The starting design was a 65-residue minibinder against a RusA family crossover junction endodeoxyribonuclease from Catenibacterium. Its first helix lay across the target's strands and reached an adjoining loop, while its own connecting loop and second helix added further contacts. Every structure and binding effect described here was computed, and none was measured.

Target sequence: MQFFIKMIPPTITAQEHRIGKYGVYKSPEQKQAYVKLRDAIAPYAPSVPIDHACQLIVKWCFPLNKSHKVDGEYKYTKPDTDNLNKMLKDILEELGFYTNDSRVASEVIEKFWSAVPGIYISLEEL

Starting binder: QRFSRFAVELALFAARAAAQQQSRGRGNNAPFTRREIRAYQRRMERYGTPEERAEFRRLLRRLAQ

Here is the predicted structure of the unmutated complex.
């Protein structure tokens, strides 16, 4: 399956956990970013989750700005690709795209500046 | 030098998605606007291989029908 979500990609990810008096927790900002992204992805959830090896390809397309005007140029600033994809993979599991994110045997992550902001997602059984 | 080849692949995906929705007559759920498709066209003309540009133009002709 392949789809594109038209939105500004998140800049707040799962990289930070706050330590409270009773353990580790996510900040309100991290929870809000998670919910916003989950709600945008939810319409694409399949009826039957993948329970075999799969390949996940994700392209994080950030909006052009005055400092980055070249459509398609690699983005090499925060947020980190691994933090972005950790949040996404948790969402895909929650929404039932696969039974467990360990099914992702192959993963490709890119981020670049784009005239069309959004998130491209490809998930295919191997 | 610093250009993502996957950005070109995404432009081809967008053209295919738009052509499929147009041929089905579903104007209500078009994934990409004309302005967005024009942005992908500029990306394709600047960075696409001859083969990629030809495929993109073929898909755009289907949109015009």
């Amino acid at each position: 399956m392949q789809f594109f979500i038209k939105m500004i990609p998140p800049t707040i990810t799962a990289q930070e956990h706050r330590i409270g008096k009773y353990g580790v927790y996510k900040s309100p900002e991290q929870k809000q970013a998670y919910v916003k992204l989950r709600d945008a992805i939810a319409p694409y959830a399949p009826s039957v989750p993948i329970d075999h090896a799969c390949q996940l390809i994700v392209k994080w397309c950030f909006p052009l700005n005055k400092s980055h005007k070249v459509d398609g140029e690699y983005k090499y600033t925060k947020p980190d690709t691994d933090n972005l994809n950790k949040m996404l993979k948790d969402i895909l599991e929650e929404l039932g795209f696969y039974t467990n994110d360990s099914r992702v045997a192959s993963e490709v992550i890119e981020k670049f500046w784009s005239a069309v902001p959004g998130i491209y997602i490809s998930l295919e059984e191997l | 030098q610093r250009f993502s080849r996957f950005a070109v692949e995404l432009a081809l995906f967008a053209a295919r998605a738009a052509a499929q929705q147009q041929s089905r007559g579903r104007g209500n759920n078009a994934p990409f606007t004309r302005r967005e498709i024009r942005a992908y066209q500029r990306r394709m003309e600047r960075y696409g291989t001859p083969e990629e540009r030809a495929e993109f133009r073929r898909l755009l002709r289907r949109l015009a029908q």

Binder residues R2 and S4 made backbone hydrogen bonds to target Y74 and G72, with F6, L10 and F13 resting on the strands. On the second helix, E36 and R43 formed salt bridges with target K6 and D71. Below, residues belong to the binder unless identified as the target's, and the reference is the best design so far, from which each variant was made.

The first variant was F3I/L10V/E36N. F3 had touched target G72, L10 had rested on target F4 and Y120, and E36 had met target K6 and V116. Scoring it suggested far poorer binding, and no reliable pose emerged. Losing the salt bridge while shortening the leucine may have been too much, but the effects could not be separated.

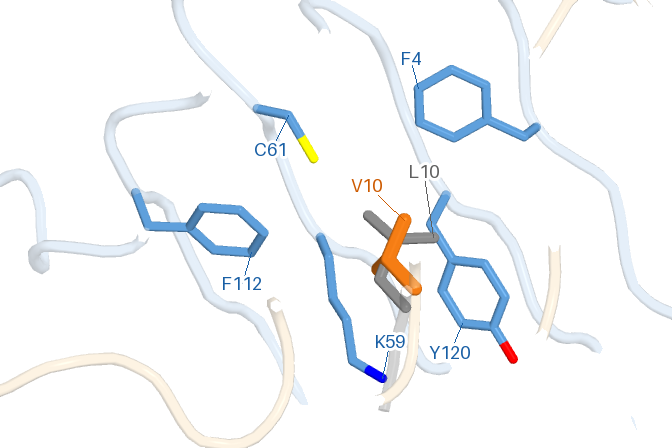
L10V near target F4 and Y120, with the old side chain in gray, the new one in orange and target residues in blue. Here and below, any dashes link polar atoms that lie close in one sampled model; some don't hold up in repeat predictions, and the text doesn't count them.

L10I/F13D/Y40F changed the same leucine, along with F13, which lay against target Q2, F3 and Y120, and Y40, which touched target V116. With these substitutions, the modelled interaction was much weaker than the reference's. The binder could not be placed with confidence, leaving no contacts to explain why.

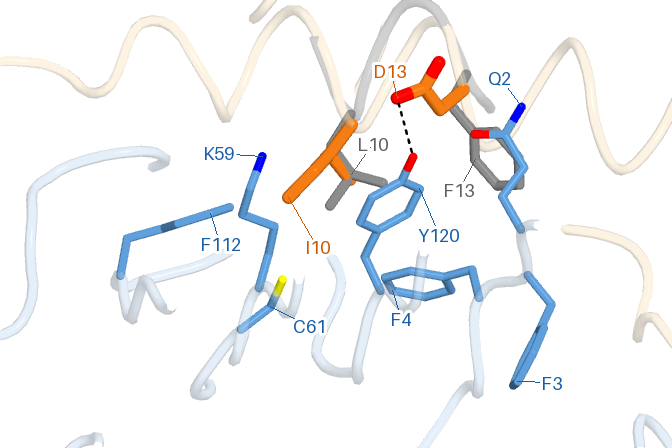
L10I and F13D beside target F4, K59, F112 and Y120.

In R5M/E9L/Y47L, the main contact at stake was the salt bridge from E9 to target K59. R5 only grazed target Y74, as Y47 did target V70 and D71. Predicted affinity fell sharply, with no dependable pose. Leaving the target lysine without its acidic partner was one possible cause.

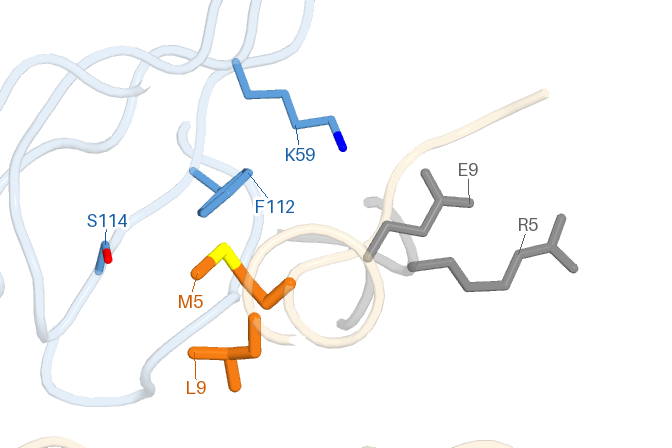
R5M and E9L laid onto the earlier pose, with target K59, F112 and S114.

F13D/Q20E/R43Q replaced the ring lying on target Q2, F3 and Y120, a glutamine with no lasting contact, and the arginine bonded to target D71 and S114. In the model it appeared to enhance binding, and it became the reference. D13 formed a salt bridge with target K59 and still touched target Y120. E20 lay against target M1 and hydrogen bonded to the backbone and side chain of target Q2, while Q43 rested on target D71.

The pose also shifted. R2 and S4 gave up their backbone bonds, F6 moved onto target Y74 and F112, and L10 reached target C61. The new polar contacts plausibly paid for those losses, though F13D had also been part of a much poorer variant and could not take the credit alone.

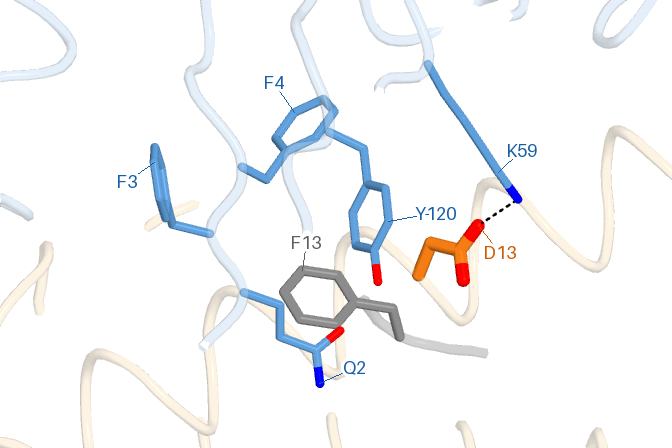
F13D among target Q2, F3, F4, K59 and Y120.

Next came Q21F/A39D/Q43Y. Q21 had hydrogen bonded to the backbone of target Q2 and touched target F3 and Y44, A39 had skimmed target D71 and A115, and Q43 had sat on target D71. Scoring pointed to much poorer binding, in a different pose. D39 reached target V116 and Y43 bonded to target D71 and S114, but F21 held no stable contact. A phenylalanine side chain cannot replace glutamine's hydrogen bond, which may have outweighed those additions.

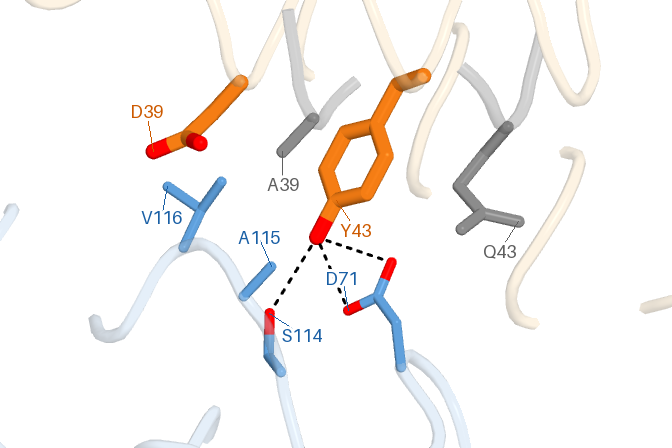
Q43Y and A39D near target D71, S114, A115 and V116.

A14Q/A17T/Q43M altered A14, which faced target F4, and A17, which sat against target Q2, F3, F4 and Y120, plus the glutamine on target D71. Carrying these, the binder formed a far weaker computed interaction than the reference and had no trustworthy pose. The alanines probably marked a close approach of helix to strands, with little room for larger side chains.

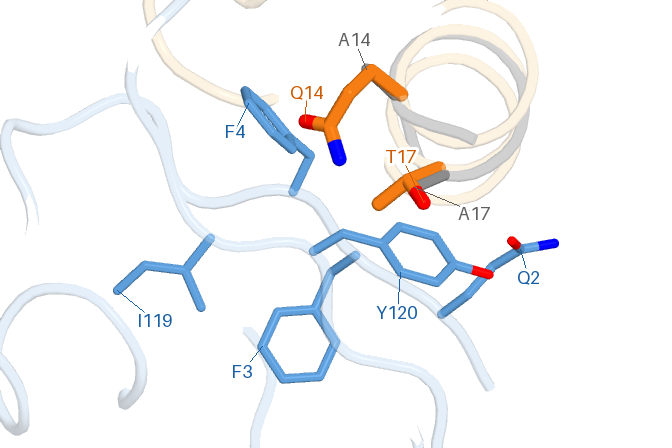
A17T and A14Q superimposed on the earlier pose, with target Q2, F3, F4 and Y120.

F6N exchanged a ring lying against target G72, Y74 and F112 for a small amide. Predicted affinity went up, and this variant became the reference. N6 kept those neighbours and added hydrogen bonds to the backbone of target G72 and to target Y74, which R2 now touched as well. The likely reason was that an amide could satisfy polar groups on this loop that a phenyl ring could only cover.

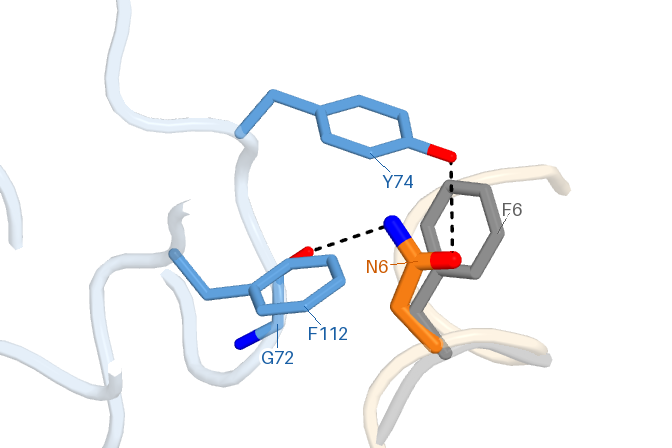
F6N with target G72, Y74 and F112.

E9W replaced a glutamate that by now only brushed target K59. When modelled, it seemed to leave binding about the same, and it was not kept. W9 found no consistent partner, suggesting that this position mattered little in the shifted pose. Contacts from R2 to target Y74 and F3 to target V70 disappeared at little apparent cost, as did the hydrogen bond from N6 to target Y74.

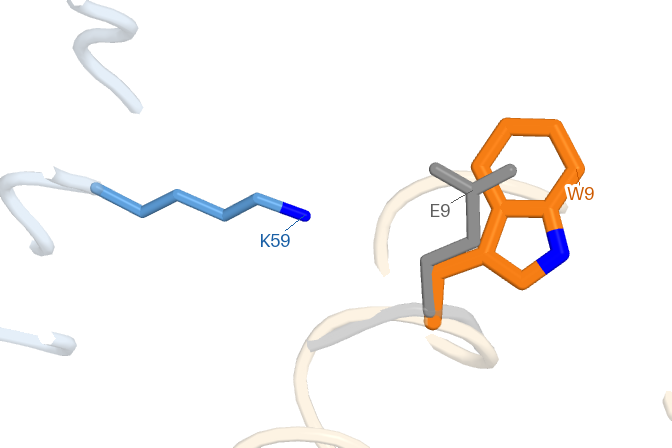
E9W beside target K59.

F3M/L10M/D13G involved F3, then on target V70, E73 and Y74, L10 on target K59, C61 and F112, and the aspartate paired with target K59. The calculation suggested poorer binding. M3 lay on target G72 and E73, and M10 on target C61, F112 and S114, while G13 hardly reached the surface. E9 took over the salt bridge, but perhaps could not make up for the missing aspartate and for glycine's tendency to loosen a helix.

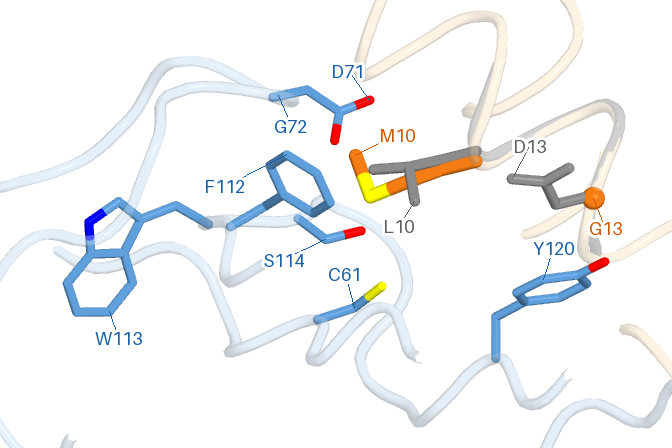
L10M and D13G near target C61, F112, S114 and Y120.

Q43R restored the original arginine where glutamine rested on target D71. The resulting interaction was predicted to be weaker than the reference's, even though R43 regained its salt bridge to target D71 and hydrogen bond to target S114. The contacts did not explain this, although exposed salt bridges often repay little of the cost of desolvating and ordering a long side chain.

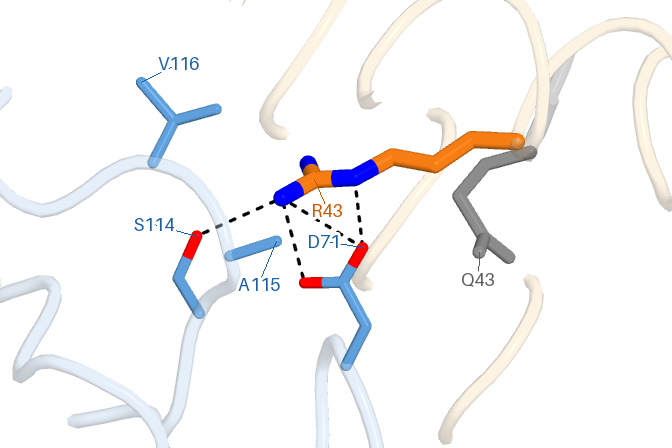
Q43R with target D71, S114, A115 and V116.

In R2Q/L10I/A14P, the old residues were R2 on target Y74, L10 on target K59, C61 and F112, and A14 on target F4. Expected affinity dropped steeply, and the binder's placement became uncertain. Proline was the natural suspect, since it lacks the backbone NH needed within a helix.

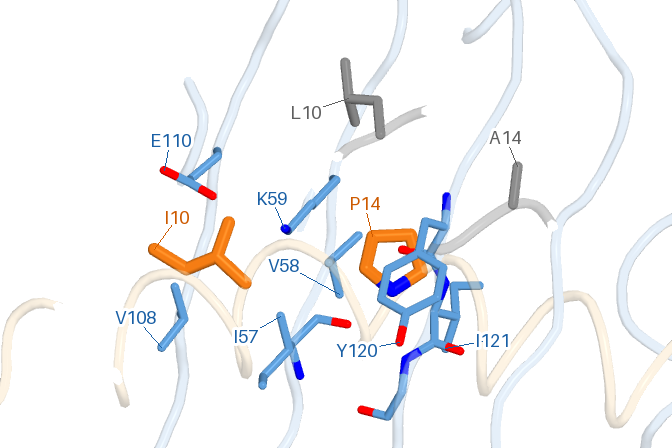
L10I and A14P laid onto the earlier pose, with target K59, V108, E110 and Y120.

L10I was then tried alone, at the site facing target K59, C61 and F112. It appeared to leave modelled binding essentially unaffected, so the reference stayed. I10 kept target C61 and F112 but not target K59, and F3 picked up target G72. Either aliphatic side chain seemed adequate for this patch, making L10I an unlikely sole cause of the earlier drops.

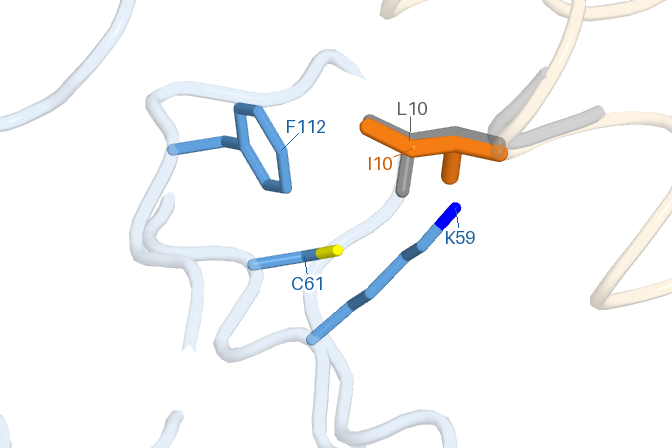
L10I against target K59, C61 and F112.

R2K/F3V/L10I combined that substitution with changes to R2, on target Y74, and F3, on target V70, E73 and Y74. Scoring indicated roughly unchanged binding, and none was carried forward. K2 still touched target Y74, V3 lay on target G72 and E73, and I10 behaved as before. N6 again lost its hydrogen bond to target Y74 without evident penalty, so its bond to the target backbone may have been the more useful one.

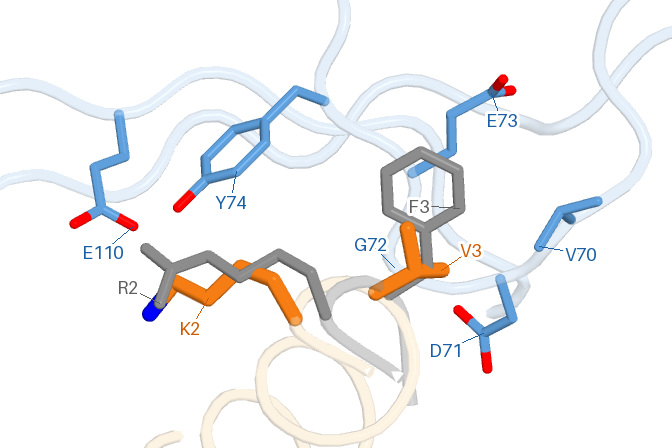
F3V and R2K along the target loop from V70 to Y74.

A14P by itself changed only the alanine facing target F4. With it, the computed interaction was far weaker than the reference's, and no convincing pose remained. This substitution was enough to account for the R2Q/L10I/A14P result, most likely by distorting the first helix where it crossed the strands.

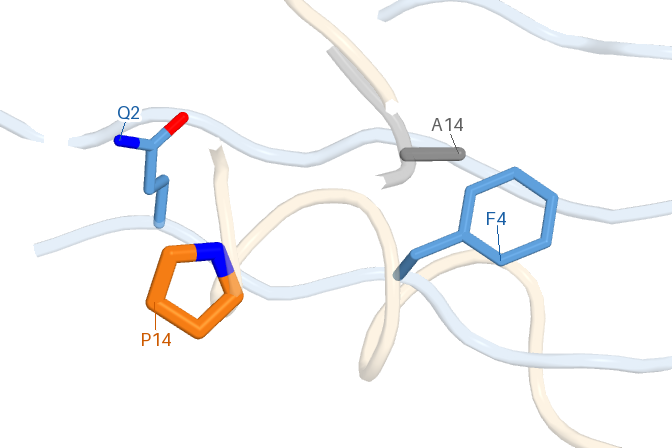
A14P superimposed on the earlier pose, beside target Q2 and F4.

F3K/N6F/R16V replaced the ring on target V70, E73 and Y74, the asparagine bonded to target G72 and Y74, and an arginine that scarcely met target Q2. Predicted affinity went down by a wide margin. K3 gained a salt bridge to target E73 and V16 stayed marginal, while F6 touched target Y74 and F112 without the amide's hydrogen bonds. Contacts changed elsewhere too, with A7 leaving target D71 and E20 leaving target M1. Undoing F6N probably contributed, given its earlier effect alone.

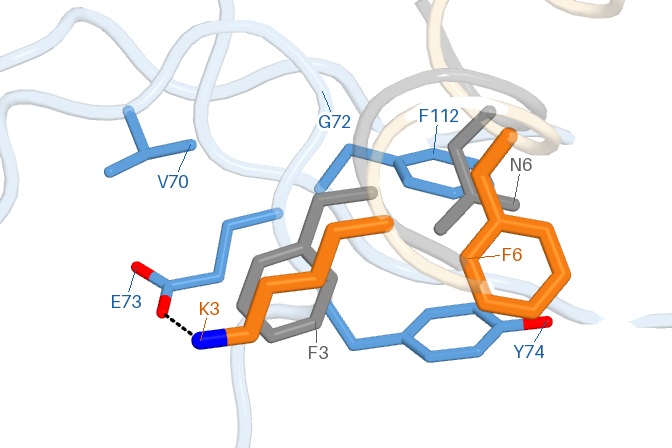
N6F and F3K near target G72, E73, Y74 and F112.

F32W enlarged a ring in the binder's loop that lay on target F4 and K6. The model showed about the same binding, and phenylalanine was retained. W32 touched only target K6, and R26 lost a hydrogen bond to the backbone of target A45. The extra bulk apparently offered no advantage.

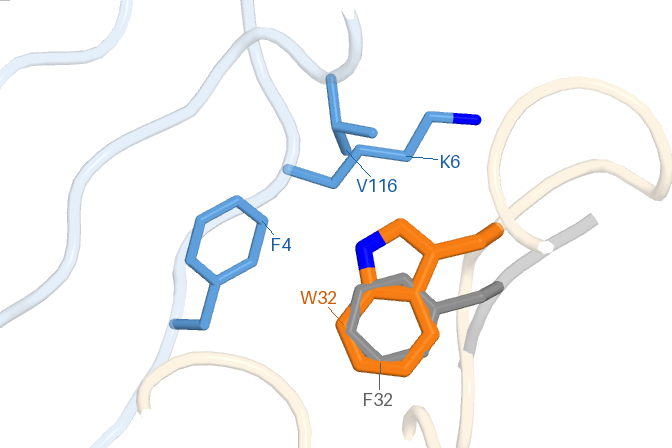
F32W with target F4, K6 and V116.

F3R/A7M/A17E changed F3 on the target loop, A7 against target D71, and A17 amid target Q2, F3, F4 and Y120. Scoring suggested much poorer binding, without a credible pose. Forcing a charged glutamate into a snug, largely aromatic site was a plausible cause, consistent with the variant containing A17T, although neither isolated that position.

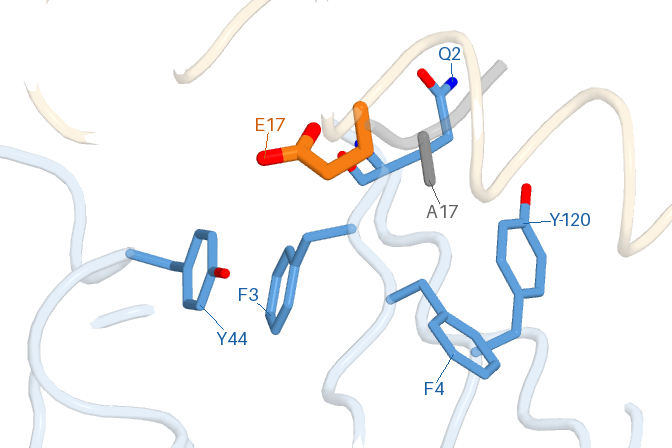
A17E among target Q2, F3, F4, Y44 and Y120.

F3H/E36D/Y47H replaced the ring on target V70, E73 and Y74, the glutamate on target K6 and V116, and a tyrosine with no persistent contact. Carrying these, the binder made a stronger predicted interaction than the reference and replaced it. H3 lay on target V70 and G72, D36 kept the salt bridge to target K6 and the contact with target V116, and H47 remained uninvolved. Q43 gained a hydrogen bond to target D71, while N6 lost its bond to target Y74, and P31 and F32 let go of target K6. The shorter acid may have seated the second helix more favorably, but the contacts did not single out a cause.

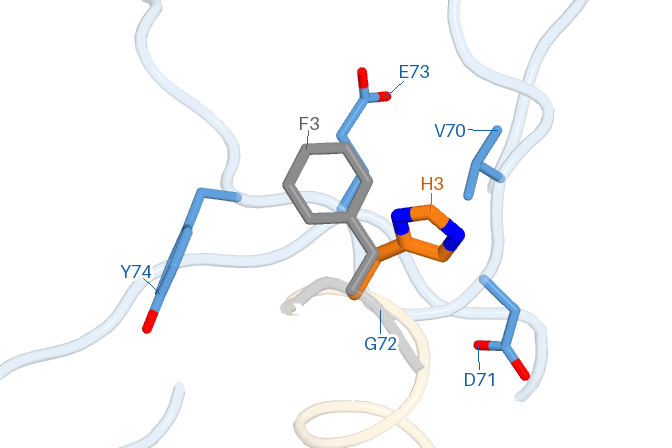
F3H beside target V70, D71, G72, E73 and Y74.

That variant was the best overall. It carried F3H/F6N/F13D/Q20E/E36D/R43Q/Y47H, had a confidently modelled interface, and was predicted to bind far better than the starting design.

Final binder: QRHSRNAVELALDAARAAAEQQSRGRGNNAPFTRRDIRAYQRQMERHGTPEERAEFRRLLRRLAQ

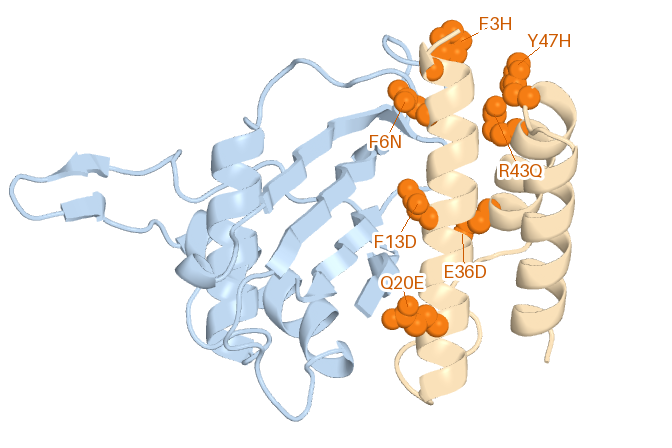
The final complex, with the target in pale blue, the binder in pale orange and side chains that differ from the start as orange spheres.

For this target, the predictions favored an unbroken first helix with a compact nonpolar face: leucine or isoleucine at position 10 against target C61 and F112, and alanines at 14 and 17 against target F4, F3 and Y120. Around it they favored well-placed polar groups, with N6 bonding to the backbone of target G72, D13 pairing with target K59, and E20 and Q21 holding the backbone of target Q2. Beyond that helix, the preferred design had an aromatic ring at 32, an acid at 36 for target K6, Y40 on target V116, and glutamine rather than arginine at 43 beside target D71.

Positions 2, 3 and 9 tolerated some variation in the shifted pose. The clearest thing to avoid was proline at 14. Combined substitutions also argued against enlarging the close-fitting alanines, putting glycine at 13 or removing the amide at 21, and an added salt bridge was no guarantee of better predicted binding.